Scientist: What is the target, and where does the binder sit?

Colleague: It is the plasmid stabilization protein ParE, from Pseudomonadaceae. The site is a helical face and a neighbouring strand, which a 72-residue minibinder meets mainly through its fourth helix. All structures and binding changes here are computed predictions, not observations.

Scientist: The target sequence is: MKYRISAEARQDLADILVYSAQHFGSAARKRYQSLLVSSFNLIAAEPYGPVSLPRDELQEGLRSLYLAHAQRGIPSEQRVGQPRHVVFYRIAADDVIEIVRLLHDLMEPKEHLASPQ

The starting binder is: MKYNFDMDLTFKEAAEYIAEITGSLTAEEIKNFTDEEVDELFESFLERGASEEEQVLLLIFLALRKEERLKQ

The predicted pose of the binder on its target:
């Protein structure tokens, strides 16, 4: 299945990468880039897989995946140490995965998922 | 042209790849885009059926752009 990155998710992702670069350096940012791509590929391969969680209580059809689950496909020396973000996505009507938001696991999703419609 | 996520791109290099994909914009124009112009660029790529690699390139560009603006 293909994926597309929403406008809100683009900002979430860029902010994560900037934060990594500022606090842990460019090598850490590159590791986070790899983790994010791995997560999108995992979602595209198994959008309803065992590590995907339905989140219909937040929005109809919404699903989530913890970034940590995407580390298994990455060589251990290239991994993010303690990834704390969750990818929120849905399958759109055109059978394309929409990456909706990325939120830190300490955030309350209801406060950050703006579109209950 | 083939991009992948293990490339170590600078802000200038990311803009150059994007310019090459558009065929109509220069890297200098792209580097100087407003936030609105960057959003329009993303939407234009999606409307044209941008590949996952192209979407990741645009994401990396956005992150590098934010890093560049923080140096000011």
């Amino acid at each position: 299945m293909k994926y597309r990155i929403s406008a809100e998710a683009r900002q979430d992702l860029a902010d994560i990468l900037v934060y990594s670069a500022q606090h842990f350096g460019s090598a850490a940012r590159k590791r986070y880039q790899s983790l994010l791509v791995s997560s999108f590929n995992l979602i595209a391969a198994e959008p309803y897989g065992p590590v995907s969680l339905p989140r219909d209580e937040l929005q109809e059809g919404l699903r989530s995946l913890y970034l940590a689950h995407a580390q298994r496909g990455i060589p251990s020396e290239q991994r993010v140490g303690q990834p704390r973000h969750v990818v929120f996505y849905r399958i759109a009507a055109d059978d394309v995965i929409e990456i909706v938001r990325l939120l830190h696991d300490l955030m309350e999703p209801k406060e950050h998922l703006a579109s209950p419609q | 042209m083939k991009y992948n996520f293990d490339m170590d791109l600078t802000f200038k290099e990311a803009a150059e790849y994007i310019a090459e994909i558009t065929g109509s914009l220069t890297a200098e124009e792209i580097k100087n885009f407003t936030d609105e112009e960057v959003d329009e660029l993303f939407e234009s790529f999606l409307e044209r059926g941008a590949s996952e690699e192209e979407q990741v390139l645009l994401l990396i560009f956005l992150a590098l752009r934010k890093e560049e603006r923080l140096k000011q």

What does the binder mutation Glu52Tyr do?

Colleague: Glu52, in helix 4, rests against target Lys2 and Tyr3 and hydrogen-bonds to the Tyr3 backbone. The mutant ranks far worse than the start. It has no reliable placement, so the cause is unclear.

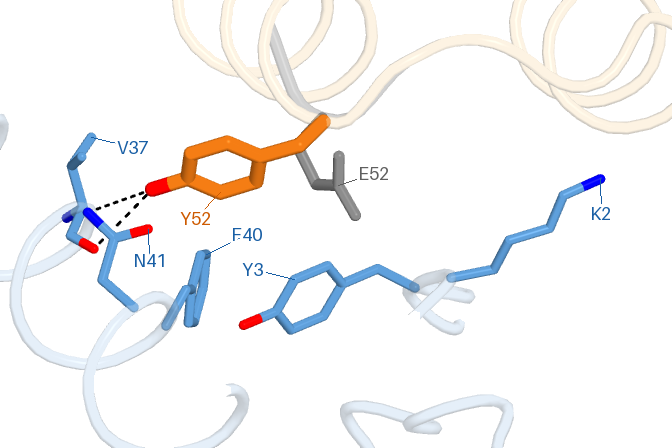
Glu52Tyr, with the old side chain gray, the new one orange, and target residues including Lys2 and Tyr3 blue. Each close-up shows one of several predicted models, with close polar atoms joined by dashes; the description keeps to bonds found in a majority of the models.

Scientist: And Ala63Trp?

Colleague: Ala63, also in helix 4, touches target Ala14 and Leu17. Predicted affinity falls sharply, with no dependable pose. Tryptophan is probably too large for this close approach between helices.

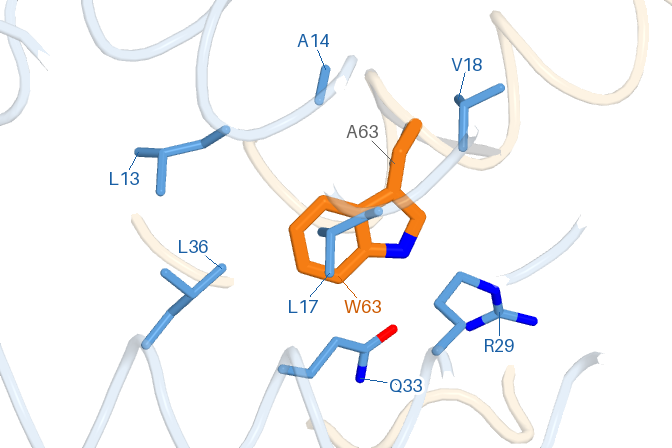
Ala63Trp overlaid on the earlier pose, near target Ala14 and Leu17.

Scientist: What about Lys66Tyr, a turn further along?

Colleague: Lys66 lies across target Ala14 and Val18, hydrogen-bonds to Gln11 and forms a salt bridge with Asp15. The mutant is predicted to bind much more weakly, and its position is uncertain. Lysine likely fits because it combines a nonpolar stem with a positive tip.

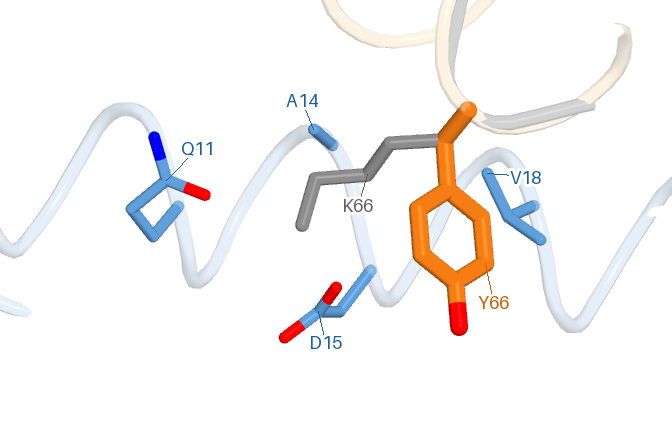
Lys66Tyr overlaid on the earlier pose, near target Gln11 and Asp15.

Scientist: Suppose one step combines Asp39Gln, Glu52Val, Leu62Ile and Leu70His.

Colleague: Asp39, in helix 3, grazes target Gln11. In helix 4, Glu52 holds the target strand, Leu62 meets target Arg10 and Ala14, and Leu70 meets Gln22. The set ranks far worse and gives no trustworthy complex. No single mutation can be blamed.

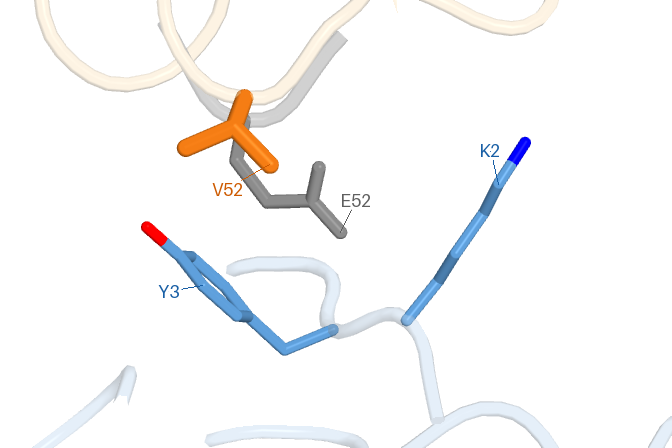
Glu52Val overlaid on the earlier pose, beside target Lys2 and Tyr3.

Scientist: What happens with Phe5Pro?

Colleague: Phe5, in a binder loop, leans on target Val37. Predicted affinity rises, making this the running best. Pro5 keeps that contact, and its backbone hydrogen-bonds to target Gln33. Proline restricts backbone motion, which may steady the loop.

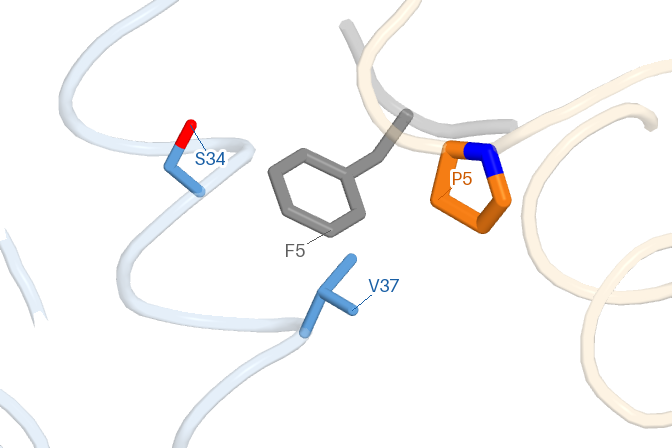
Phe5Pro beside target Ser34 and Val37.

Scientist: From there, what about Phe42Glu, Gln55Val, Val56Leu and Leu59Asp?

Colleague: Phe42, in helix 3, touches target Arg10. In helix 4, Gln55 bonds to the target backbone at Tyr3 and Ile5, Val56 meets target Val37, and Leu59 covers target Arg10, Leu13 and Ala14. The combination is predicted to be very harmful, leaving no clear pose. Burying carboxylates and losing backbone bonds are plausible costs, though neither is isolated.

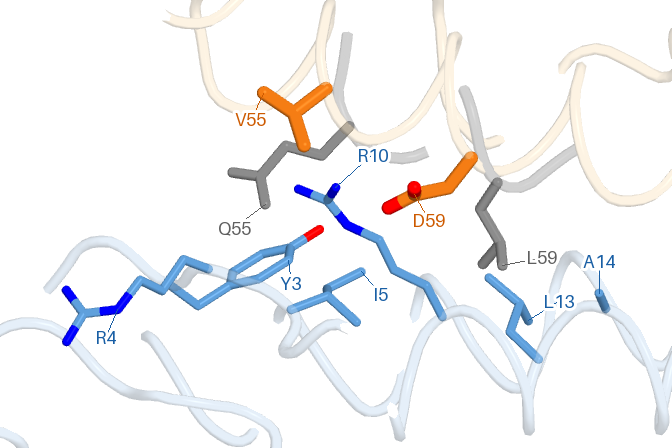
Leu59Asp and Gln55Val with target Tyr3, Ile5, Arg10 and Leu13.

Scientist: And Pro5Trp, Asp6Gln, Ile60Thr and Ala63Ile?

Colleague: The backbones of Pro5 and Asp6 bond to target Gln33 and Lys30, respectively. Ile60 touches target Gln33, and Ala63 meets Ala14 and Leu17. Predicted affinity is about level, so the running best stays. Both loop positions lose steady contact, but Thr60 hydrogen-bonds to Gln33 and Ile63 reaches target Leu17, Val18 and Arg29. Binder Met7 and Asp8 also make new contacts, so gains may offset losses.

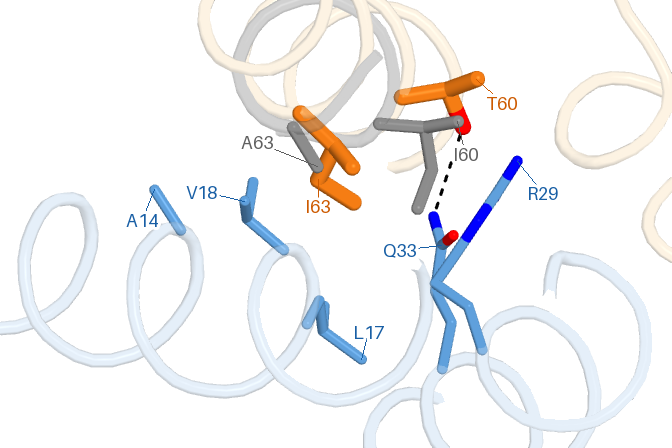
Ala63Ile and Ile60Thr with target Leu17, Val18, Arg29 and Gln33.

Scientist: How does Glu52Tyr fare with Pro5 present?

Colleague: Glu52 still touches target Lys2 and bonds to the Tyr3 backbone. Predicted affinity decreases steeply. Tyr52 lies against target Tyr3 and Phe40 without that bond, while binder Gln55 loses target Arg4 and Leu59 trades target Ala14 for Ile5. The ring may be too bulky for this arrangement.

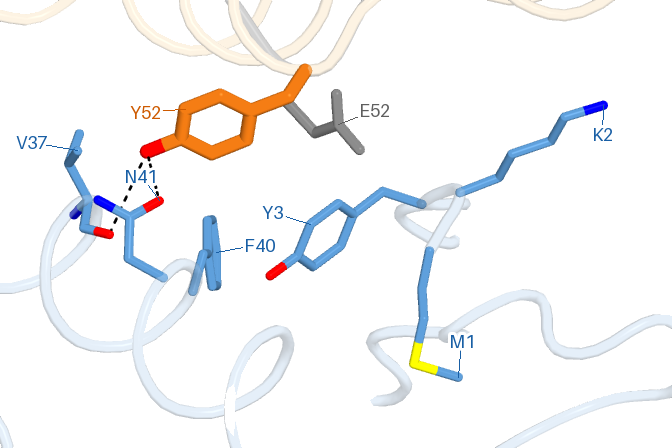
Glu52Tyr with target Lys2, Tyr3 and Phe40.

Scientist: What of Pro5Leu, Phe42Arg, Leu62Met and Lys66Gln?

Colleague: Pro5 contacts target Gln33 and Val37, Phe42 and Leu62 both touch target Arg10, and Lys66 pairs with Asp15. This step ranks far worse, with no reliable pose. Placing arginine near Arg10 and removing the salt bridge could both contribute.

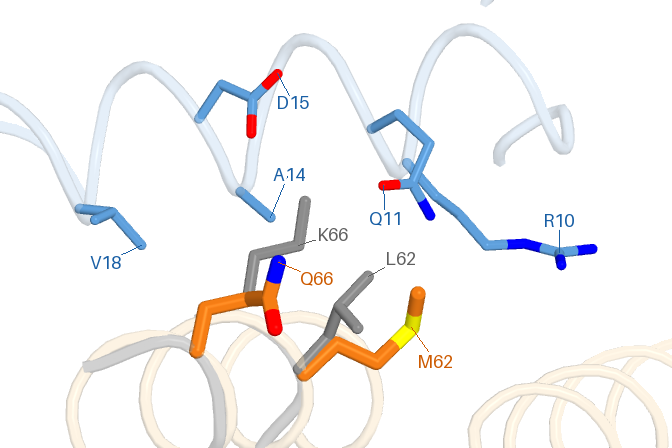
Lys66Gln and Leu62Met overlaid on the earlier pose, near target Arg10, Ala14 and Asp15.

Scientist: And Glu52Val alone?

Colleague: It replaces the glutamate bonded to target Tyr3. The mutation is predicted to be harmless, but is not carried forward. Val52 nestles against target Tyr3, Val37 and Phe40, and binder Asp39 gains a salt bridge to target Arg10, though some other contacts go. The glutamate's bond seems replaceable by compact nonpolar packing.

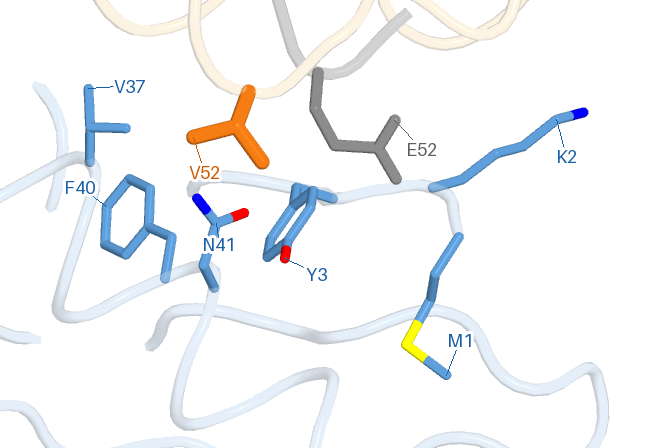
Glu52Val with target Tyr3, Val37 and Phe40.

Scientist: What does Gln55Trp do?

Colleague: Gln55 touches target Arg4 and bonds to the backbone on either side. The mutant is predicted to bind far more weakly and cannot be placed with confidence. An amide both donates and accepts hydrogen bonds, which probably suits a strand edge better than a bulky indole.

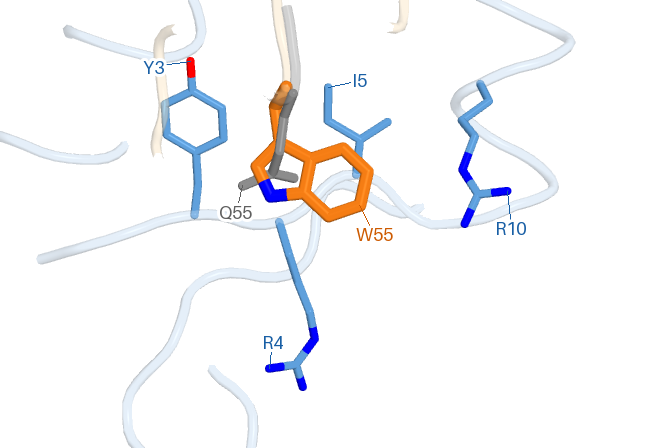
Gln55Trp overlaid on the earlier pose, near target Tyr3, Arg4 and Ile5.

Scientist: And Lys66Tyr on the Pro5 design?

Colleague: Lys66 still engages target Gln11, Ala14, Asp15 and Val18. Predicted affinity again falls sharply, with no settled pose. The lost charge pair remains the likely reason.

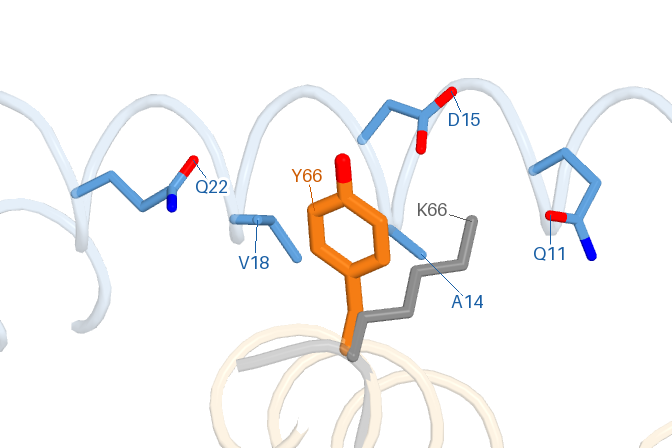
Lys66Tyr overlaid on the earlier pose, near target Asp15 and Val18.

Scientist: What about Asp6Asn in the loop?

Colleague: Asp6 bonds through its backbone to target Lys30. The mutant ranks about the same, and the running best stands. Asn6 keeps the bond, which presumably needs no side-chain charge.

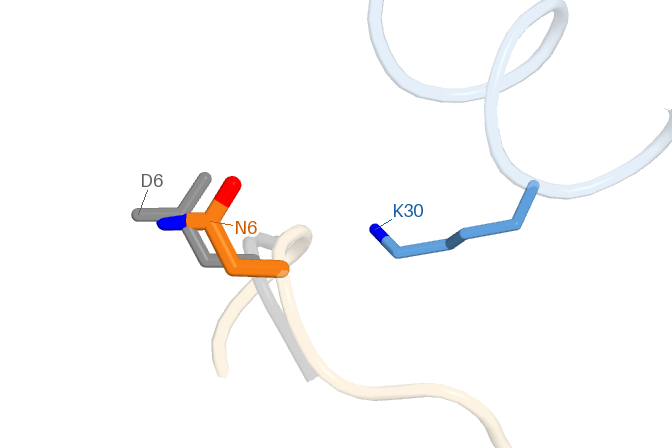
Asp6Asn beside target Lys30.

Scientist: How about Asp8Glu, Leu46Met, Glu67Arg and Leu70Val?

Colleague: Asp8 in the loop and Glu67 in helix 4 both form salt bridges with target Arg29. Leu46, in helix 3, skims target Arg10, and Leu70 touches Gln22. Predicted affinity decreases greatly, and the pose is unresolved. Arg67 might repel Arg29, but its effect cannot be separated from the others.

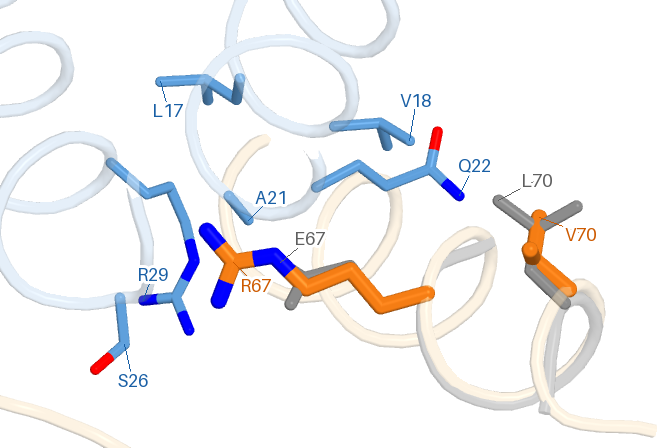
Glu67Arg and Leu70Val overlaid on the earlier pose, near target Val18, Gln22 and Arg29.

Scientist: And Pro5Phe, Glu52Tyr, Ile60Ala and Leu64His?

Colleague: Pro5 and Ile60 contact target Gln33, Glu52 holds Tyr3, and Leu64, in helix 4, brushes target Arg29. This design is predicted to bind more tightly and becomes the running best.

The pose shifts. Tyr52 now lies on target Val37 and bonds to the Ser34 backbone, His64 hydrogen-bonds to Arg29, and Phe5 and Ala60 make little contact. Binder Asp39 pairs with target Arg10 and Leu46 meets Tyr3, while Gln55 gives up Arg4 and its bond to the Tyr3 backbone. The shift may be why tyrosine now fits, but the gain belongs to the whole set.

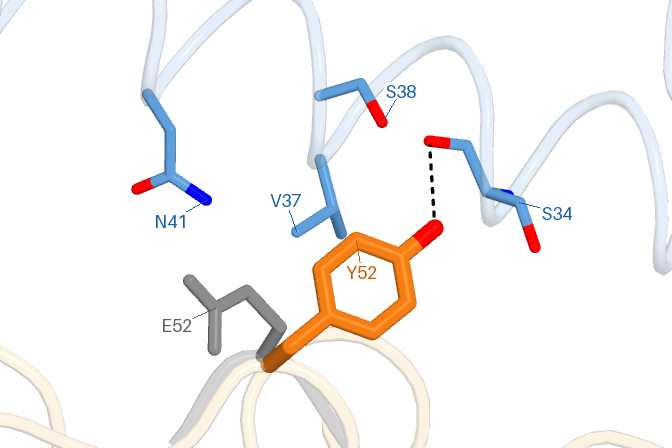
Glu52Tyr with the old binder overlaid on the new pose, near target Ser34 and Val37.

Scientist: In that pose, what does Lys66Phe do?

Colleague: Lys66 spans target Ala14 and Val18 and pairs with Asp15. The mutation is predicted to be very harmful, with no credible placement. Like tyrosine, phenylalanine lacks the charge that seems to matter here.

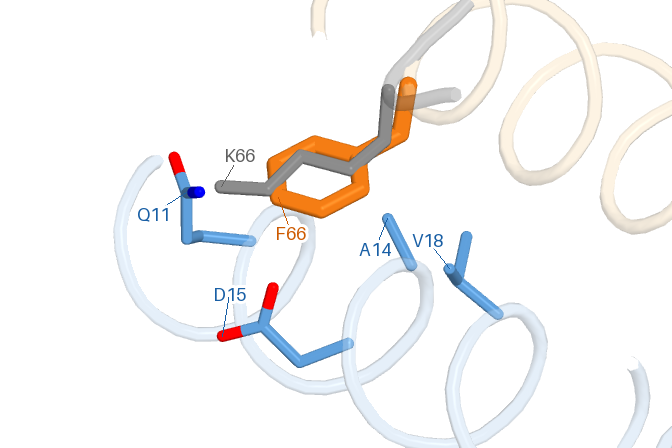
Lys66Phe with target Ala14, Asp15 and Val18.

Scientist: And Glu47Asn?

Colleague: Glu47, in helix 3, bonds through its backbone to target Lys2. Predicted affinity is essentially unchanged, so Glu47 stays. Asn47 preserves the bond, likely because the side chain takes no part. Binder Glu67 loses its salt bridge to target Arg29 at no evident cost.

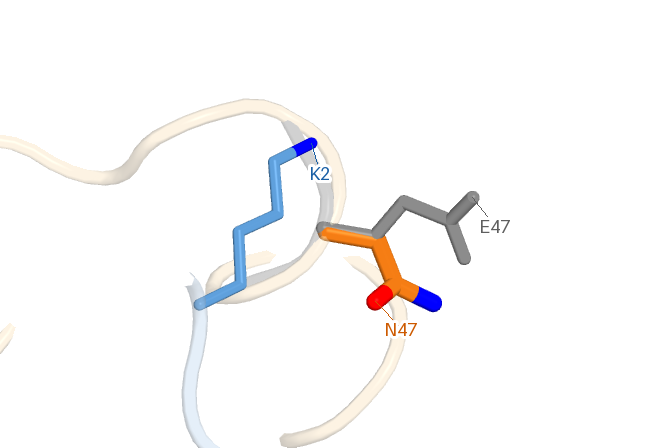
Glu47Asn beside target Lys2.

Scientist: What about Phe5Pro in this setting?

Colleague: Phe5 only grazes target Lys30 and Ser34. The mutant ranks better and becomes the running best. Pro5 touches them just as lightly, so its own contacts do not explain the gain. Binder Tyr52 moves its bond from the Ser34 backbone to the side chain, and Leu59 trades target Val37 for Leu17. A steadier loop is again plausible.

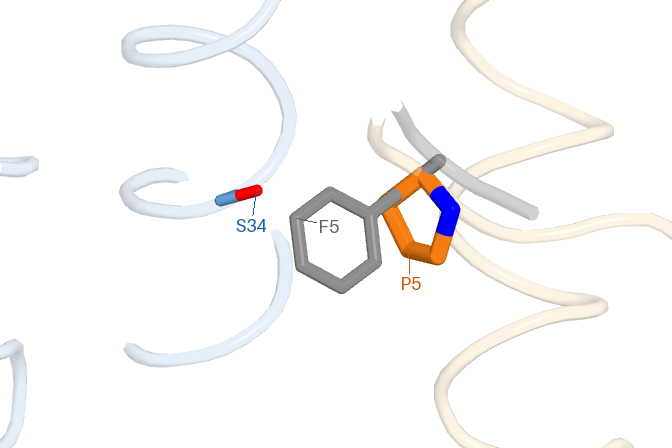
Phe5Pro beside target Ser34.

Scientist: Which design is best overall?

Colleague: That one, carrying Phe5Pro, Glu52Tyr, Ile60Ala and Leu64His. It ranks far better than the start, with a confidently predicted interface.

Its sequence is: MKYNPDMDLTFKEAAEYIAEITGSLTAEEIKNFTDEEVDELFESFLERGASYEEQVLLLAFLAHRKEERLKQ

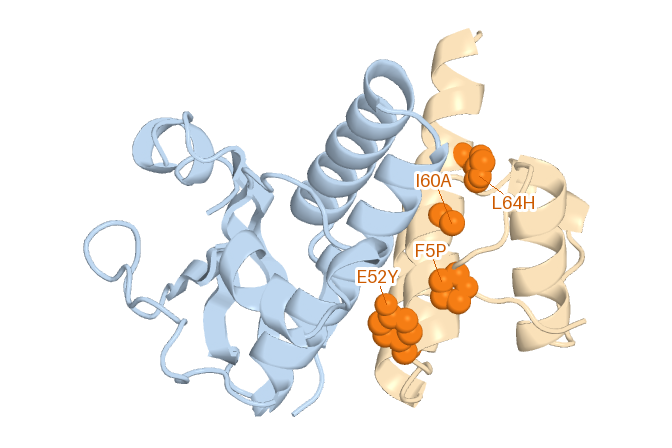
The final complex, with the target pale blue, the binder pale orange, and side chains that differ from the start as orange spheres.

Scientist: So what does this target want from a binder?

Colleague: The predictions favor a helix with a nonpolar centre and polar anchors. Binder Val56, Leu59, Leu62 and a modestly sized residue at 63 cover target Ala14, Leu17, Leu36 and Val37. Lys66 supplies a positive charge for target Asp15, and Gln55 an amide for target Tyr3 and Asn41. From helix 3, Phe42 and Leu46 cover target Ile5, while acidic Asp39 meets Arg10.

They also favor proline at binder position 5, and the hydrogen-bonding Tyr52 and His64 as a package with Ala60. They disfavor aromatic rings at 66, tryptophan at 55 or 63, and tyrosine at 52 without its companions. More tentatively, since the evidence comes from combined mutations, they argue against charges at 42 or 59 and a positive residue facing target Arg29.